Student: What is the target?

Tutor: It is Immunity protein 27 of a bacterial polymorphic toxin system, possibly just one domain of it. The site combines helices, strands and loops, with aromatic side chains among polar and charged ones.

Student: The target sequence is: MQLTPEETQLIGAWLYTNAKLQADANAQRIEWLLDHQLRYVARDESGWLRLYQDPADGRYWELSFPQGHLQGGGPPALTRLEREEAIRRYGLVC

The starting binder, a nanobody, is: QVQLVESGGGLVQAGGSLRLSCAASGSSHGGAIMGWYRQAPGKQRELVAAISWVGSAKYADSVKGRFTLSRDNAKNTVYLQMNSLKPEDTAVYYCNVPFALSYWGQGTQVTVSS

Co-folded model of the target and the binder:
């Protein structure tokens, strides 16, 4: 379940099965990463985006909800940000 | 490990108002985007409104101008002010947060009579 060096984006989806919403494998993996591996760093000015960092290698990951009109706030997505981009967009001090 | 408690539902005449509350407790991922959803009999749940940590809110087209979502971050509580209610707004209303598909509350019934 750990992020690979080649991954740059994880996009979750909701699955409908007999009128039940369920998180797909990517959405479940994103939730696990946020709970167990990634460290919360900051939110953006709008409050809709969040920045996390992987302590294993220092990479930055932005949590978003690109289909926020769907139930549960929509399925999550994680997108890698380059360190310099993360510093600029979230005002990090390093 | 988020717990959600909805309240404020009831029976109201068309044109009336209700105010729903959702209190969140437990850990969440660095602050909450919180949303209200509703489910009418025989239909799937639909988003009514969602609000970011800083108070930026989004609304379904069917409720724009009638419903206002606000939040009190000190209490981890969001409020849905529902004005000019219509019979079509009759539903069970649920509060939810991202990643909490398995933690839906019992909901609160809103019934709007004509």
């Amino acid at each position: 379940m750990q992020l690979t060096p080649e991954e740059t984006q994880l996009i979750g989806a909701w699955l409908y099965t007999n009128a039940k919403l369920q998180a797909d494998a990517n959405a479940q993996r994103i939730e696990w990463l946020l709970d167990h591996q990634l460290r919360y760093v900051a939110r953006d000015e709008s409050g809709w985006l969040r920045l996390y960092q992987d302590p294993a290698d220092g990479r930055y990951w932005e949590l978003s909800f690109p289909q926020g009109h769907l139930q549960g706030g929509g399925p999550p997505a994680l997108t890698r940000l380059e360190r310099e981009e993360a510093i600029r967009r979230y005002g990090l001090v390093c | 490990q988020v717990q959600l408690v909805e309240s404020g539902g009831g029976l109201v005449q068309a044109g009336g108002s209700l105010r729903l509350s959702c209190a969140a407790s437990g850990s969440s991922h660095g602050g909450a985007i919180m949303g209200w959803y509703r489910q009418a009999p025989g239909k799937q749940r639909e988003l009514v409104a969602a609000i970011s940590w800083v108070g930026s809110a989004k609304y379904a087209d069917s409720v724009k101008g009638r419903f206002t979502l606000s939040r009190d971050n000190a209490k981890n509580t969001v409020y849905l002010q529902m004005n000019s209610l219509k019979p079509e707004d009759t539903a069970v209303y649920y509060c939810n947060v991202p990643f909490a598909l398995s933690y839906w509350g019992q909901g609160t019934q809103v019934t709007v009579s004509s």

How should I read the results?

Tutor: All structures and changes in binding here are predictions, not measurements. Numbering runs sequentially along each chain, without an antibody scheme. Every swap is in the binder, and each variant is compared with the current lead, initially the starting design.

Student: What does Phe99Ala in CDR3 do?

Tutor: It is predicted to be advantageous, and becomes the current lead. Phe99 lies against the target's Ile30, Glu31, Leu34, Leu63, Phe65 and Pro76, while alanine keeps only Phe65. The binder shifts, and its framework gains contacts: Tyr37 meets the target's Trp14 and Leu21, and Gln39 hydrogen-bonds to the backbone of target Ala19. Removing the ring may allow a better overall seating.

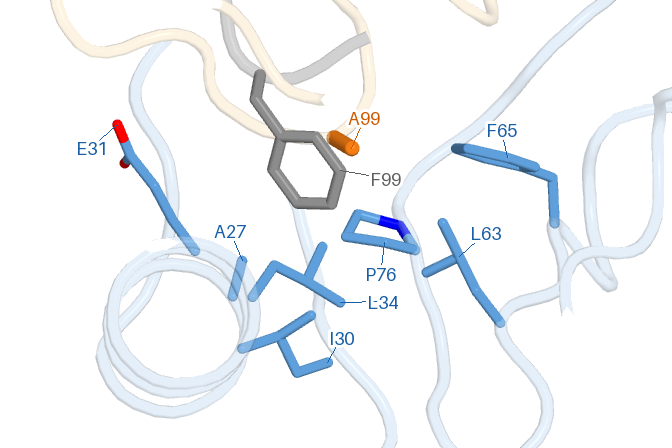
Phe99Ala near target Leu34, Leu63 and Phe65, with the old side chain gray, the new one orange and target residues blue. The close-ups each come from a single predicted structure, whose polar contacts are dashed; only those that persist from model to model count as bonds in the text.

Student: And Pro98Ile next door?

Tutor: That is predicted to be severely damaging. Pro98 rests on the target's Phe65, whereas the variant has no reliable docking arrangement. Proline's ring restricts the backbone, so it may hold CDR3 in a useful shape.

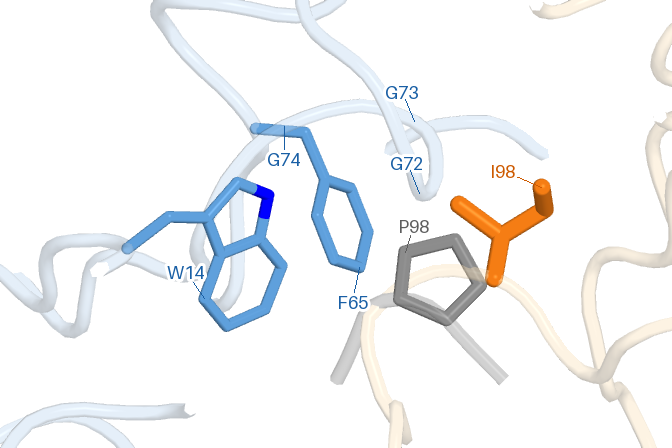
Pro98Ile beside target Trp14, Phe65 and Gly73.

Student: What about Ile33Ala/Ile51Gln/Ser56Thr, across CDR1 and CDR2?

Tutor: Together they are predicted to be highly damaging, and no dependable complex emerges. In the current lead, Ile33 covers the target's Trp48 and Phe65, Ile51 grazes Trp48, and Ser56 hydrogen-bonds to it. Lost hydrophobic packing could matter, but the three swaps cannot be separated.

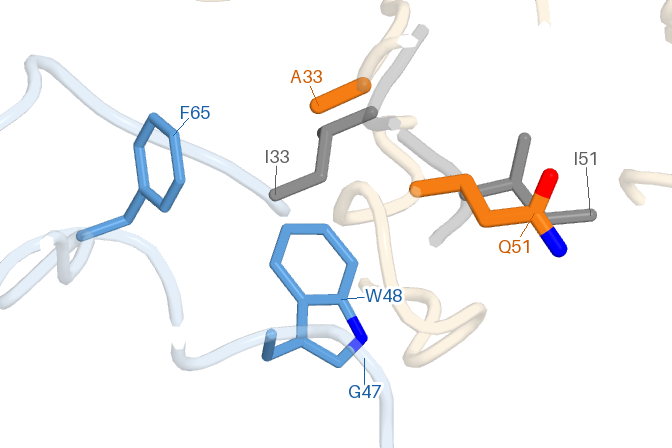
Ile33Ala and Ile51Gln, laid onto the earlier design's pose, near target Trp48 and Phe65.

Student: How does His29Phe in CDR1 fare?

Tutor: It is predicted to be tolerated, with no real change, so the current lead stays. Both rings touch the target's Leu34, but phenylalanine cannot make histidine's hydrogen bond to target Asp35. That bond seems dispensable, perhaps because water competes for it.

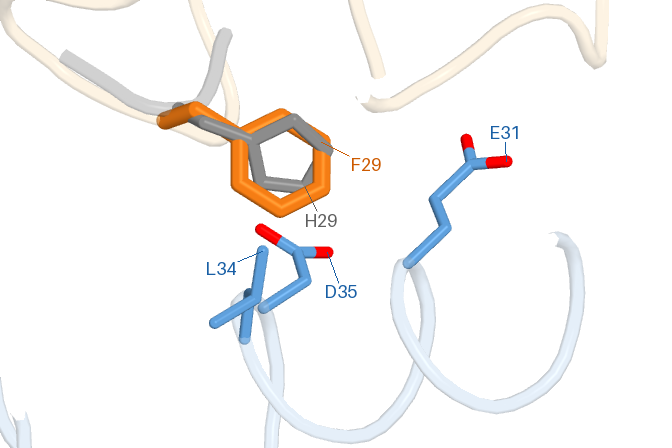
His29Phe beside target Leu34 and Asp35.

Student: What happens with Trp53Gly in CDR2?

Tutor: This too is predicted to be tolerated, without enough gain to keep. Tryptophan only brushes the target's Arg43, and glycine only brushes target Gly47. Binder Gly31 gains a backbone hydrogen bond to target Arg50, and binder Val54 settles against Gly47, while binder Leu101 loses target Gln22. The large ring apparently contributes little.

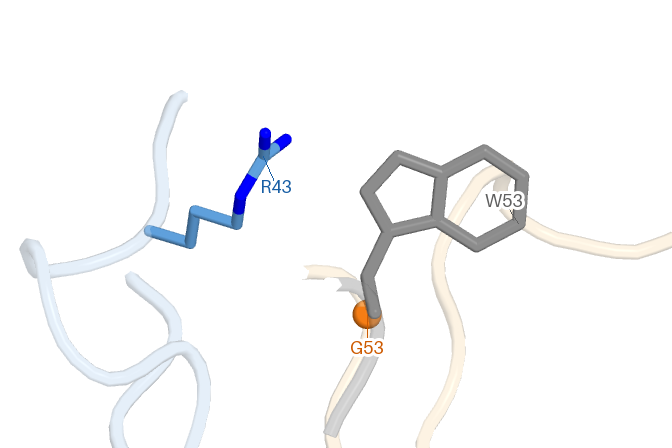
Trp53Gly near target Arg43.

Student: And Ile51Pro, in the same loop?

Tutor: It is predicted to be very damaging, leaving the binder's placement uncertain. Ile51 hardly reaches the target's Trp48, so its contacts don't explain this. Proline lacks a backbone NH and may disrupt the strand leading into CDR2.

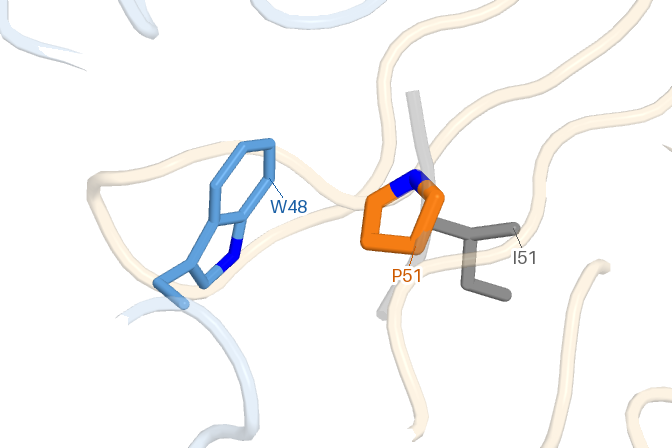
Ile51Pro near target Trp48.

Student: What about its neighbor, Ser52Gly?

Tutor: That swap is predicted to be damaging. Ser52 hydrogen-bonds to the backbone of target Ser46 and fits against target Gly47 and Trp48. Glycine loses the bond and most of that fit. A new backbone bond from binder Trp53 to Gly47 apparently does not compensate.

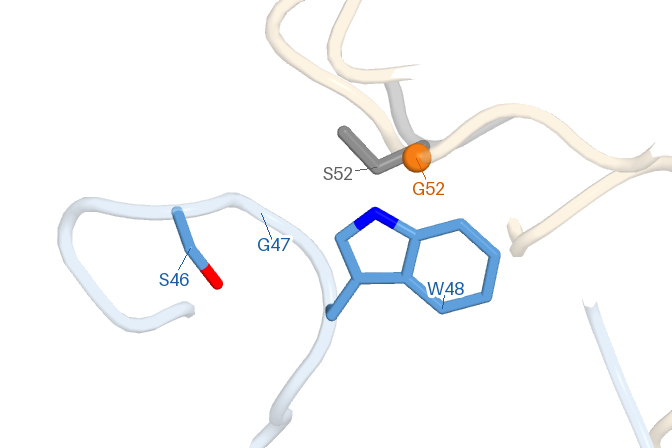
Ser52Gly beside target Ser46, Gly47 and Trp48.

Student: How about Ser56Leu/Leu101Val/Ser102His, in CDR2 and CDR3?

Tutor: The combination is predicted to be severely damaging, with no trustworthy binding geometry. Beforehand, Ser56 and Ser102 hydrogen-bond to the target's Trp48 and Glu31 respectively, and Leu101 nestles against its Trp14, Leu21 and Gln22. Both hydroxyls go and the leucine is shortened, so any of these could be responsible.

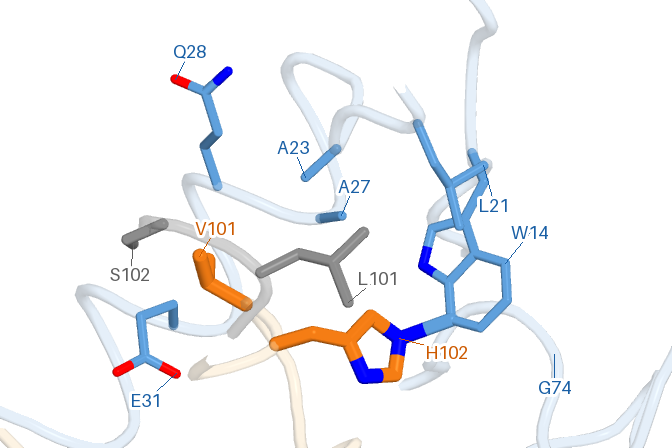
Leu101Val and Ser102His near target Trp14, Leu21 and Glu31.

Student: And Ala32Arg/Ile33Phe/Leu101Val, in CDR1 and CDR3?

Tutor: These are predicted to be strongly damaging, again without a convincing complex. Ala32 sits against the target's Arg50, where another arginine might be repelled. Phenylalanine could crowd the target's Trp48 and Phe65, which Ile33 touches. Leu101Val appears in both this variant and the previous one, but is never tested alone.

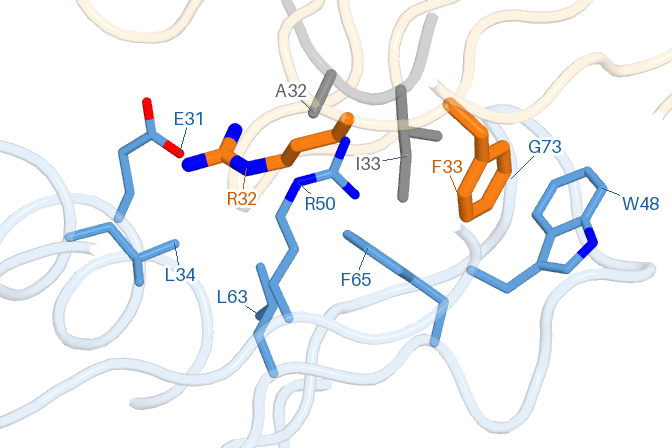
Ala32Arg and Ile33Phe near target Trp48, Arg50 and Phe65.

Student: What does Tyr59Phe in CDR2 do?

Tutor: It is predicted to be tolerated, making essentially no difference, and is not kept. Tyrosine skims the target's Gln71 and Gly72, and phenylalanine skims just Gln71. The hydroxyl seems unimportant at this edge of the interface.

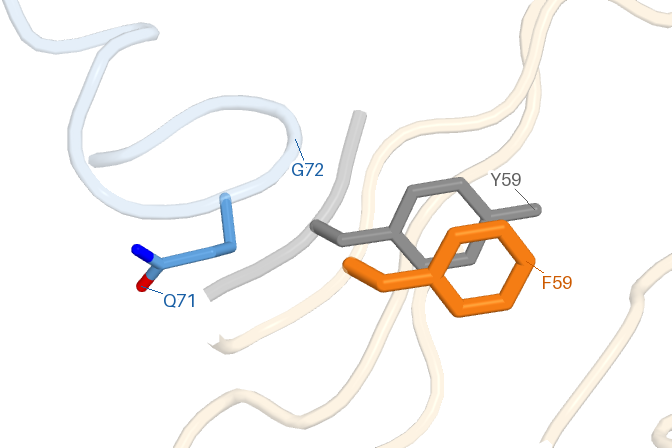
Tyr59Phe near target Gln71 and Gly72.

Student: Back in CDR3, what about Ala99Ser?

Tutor: The swap is predicted to be highly damaging. Ala99 touches the target's Phe65, but with serine the binder finds no clear position. Both phenylalanine and alanine allow docking, which suggests that this greasy patch disfavors a hydroxyl that must shed its water.

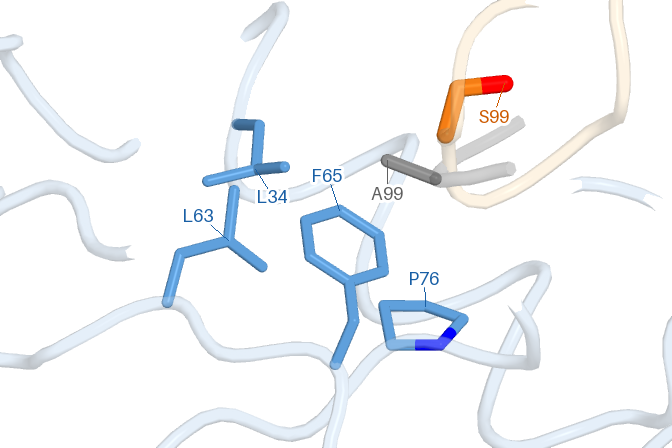
Ala99Ser near target Leu34, Leu63, Phe65 and Pro76.

Student: And Ala100Gly beside it?

Tutor: It is predicted to be very damaging, and the docking becomes unreliable. Ala100 leans on the target's Glu31. Glycine removes that methyl group and adds backbone freedom, which may loosen CDR3.

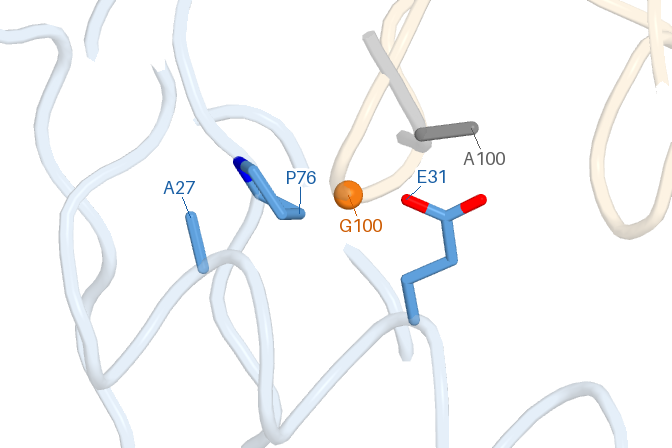
Ala100Gly near target Ala27, Glu31 and Pro76.

Student: How does Gly30Ser/Ala32Leu/Trp53Gly fare, across CDR1 and CDR2?

Tutor: This set is predicted to be advantageous, and all three swaps enter the current lead. Position 30, previously without a steady contact, makes a backbone hydrogen bond to the target's Arg50, as does binder Gly31. Leu32 takes over alanine's contact with Arg50, offering more nonpolar surface. Gly53 bonds backbone to backbone with target Gly47, though binder Ser56 loses a bond to target Trp48. Since Trp53Gly alone is neutral, the CDR1 swaps probably contribute, but neither can be singled out.

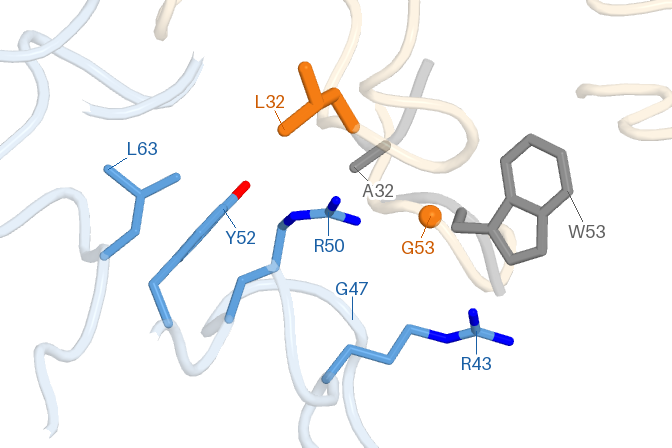
Ala32Leu and Trp53Gly near target Arg43, Gly47 and Arg50.

Student: What about Ser52Ala in CDR2?

Tutor: It is predicted to be damaging. Alanine keeps serine's packing against the target's Gly47 and Trp48, but loses the hydrogen bond to its Ser46 backbone. Binder Gly53 and Val54 also let go of Gly47. With glycine faring poorly here too, the hydroxyl looks like an anchor for the loop.

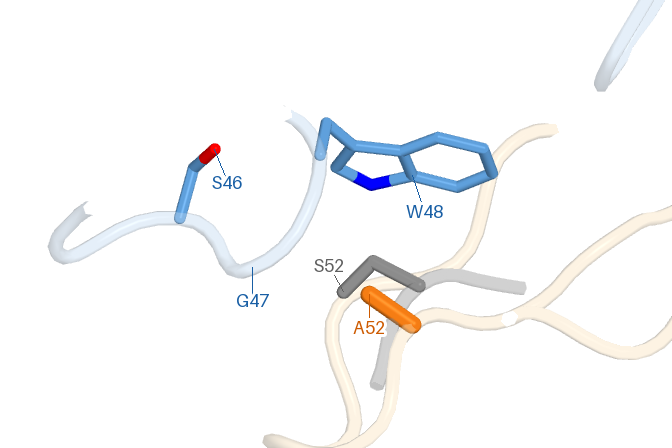
Ser52Ala beside target Ser46, Gly47 and Trp48.

Student: And His29Asn/Gly53Tyr/Leu101Ile, one in each CDR?

Tutor: Collectively they are predicted to be damaging. Asn29 makes only glancing contacts where histidine bonds to target Asp35. Tyr53 trades the backbone bond with target Gly47 for packing against target Arg43. Ile101 keeps leucine's partners and adds target Ala23. The binder shifts, pulling its Leu32 off target Arg50 and its Tyr37 off target Trp14 and Leu21. Those losses may outweigh the gains, though no single swap can be blamed.

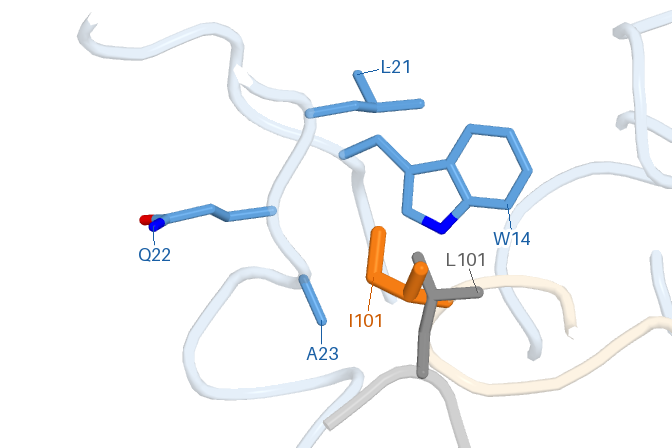
Leu101Ile beside target Trp14, Leu21, Gln22 and Ala23.

Student: What does Ile33Pro in CDR1 do?

Tutor: It is predicted to be advantageous and joins the current lead. Proline touches the target's Trp48 and Phe65 just as isoleucine does, so the contacts don't explain the gain. Proline often sits well against aromatic rings, and it may also stiffen CDR1.

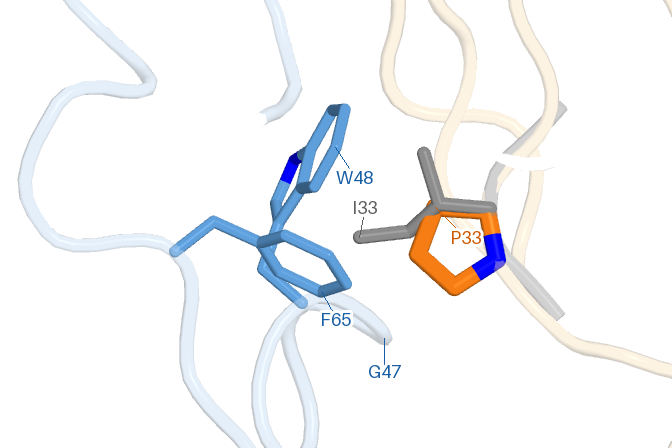
Ile33Pro beside target Trp48 and Phe65.

Student: How about Leu32Tyr next to it?

Tutor: That is predicted to be severely damaging. Tyrosine keeps leucine's contact with target Arg50, reaches target Leu63 and hydrogen-bonds to target Tyr52. However, the framework loses out: binder Tyr37 leaves target Leu21, and binder Gln44 and Arg45 leave target Ala19. The larger ring may gain its local contacts at the cost of the overall fit.

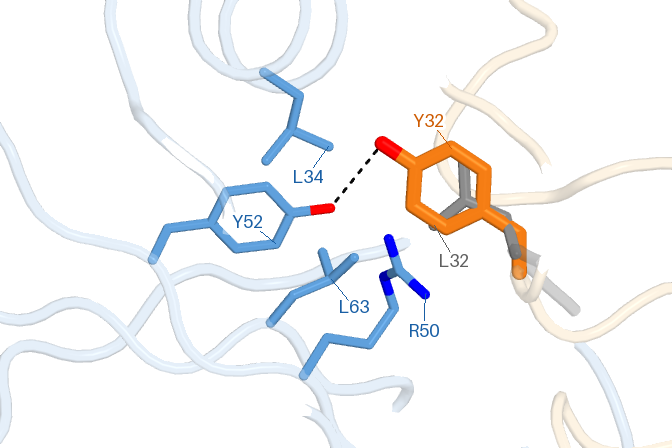
Leu32Tyr near target Arg50, Tyr52 and Leu63.

Student: What does Pro98Ile in CDR3 do on this background?

Tutor: It is predicted to be damaging, though less so than before. Pro98 now touches the target's Trp14, Phe65 and Gly73, and isoleucine retains only Phe65. Binder Leu47 and Leu101 also lose target Gln71 and Gln22 respectively. Both results suggest that proline's compact, rigid shape suits this spot.

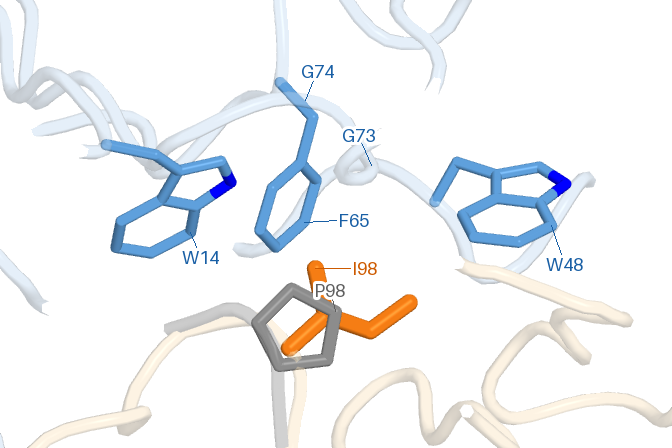
Pro98Ile near target Trp14, Phe65 and Gly73.

Student: Which design comes out best overall?

Tutor: The one carrying Gly30Ser/Ala32Leu/Ile33Pro/Trp53Gly/Phe99Ala. It is predicted to bind far better than the starting design, with moderate confidence in the modelled interface.

Its sequence is: QVQLVESGGGLVQAGGSLRLSCAASGSSHSGLPMGWYRQAPGKQRELVAAISGVGSAKYADSVKGRFTLSRDNAKNTVYLQMNSLKPEDTAVYYCNVPAALSYWGQGTQVTVSS

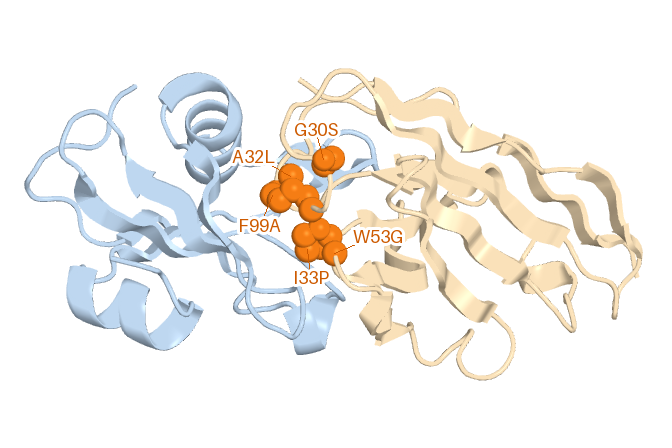
The final complex, with the target pale blue, the binder pale orange and side chains that differ from the start as orange spheres.

Student: So what does this target want from a binder?

Tutor: The predictions favor compact nonpolar side chains against the target's aromatic rings: binder Pro33 on Trp48 and Phe65, Pro98 on Trp14 and Phe65, and Ala99 on Phe65. Beside the target's Ser46 and Gly47, they favor the hydroxyl of binder Ser52, with Gly53 adding a backbone bond. Binder Ala100 suits target Glu31, and binder Leu32 fits against target Arg50. Binder Leu101 and framework Tyr37 cover the target's Trp14 and Leu21, although neither is tested alone.

Binder positions 29 and 59 appear more forgiving. The predictions argue against tyrosine at 32, proline at 51, loss of the hydroxyl at 52, isoleucine at 98, serine at 99 and glycine at 100. Above all, they favor side chains that let the loops and framework sit on the target together.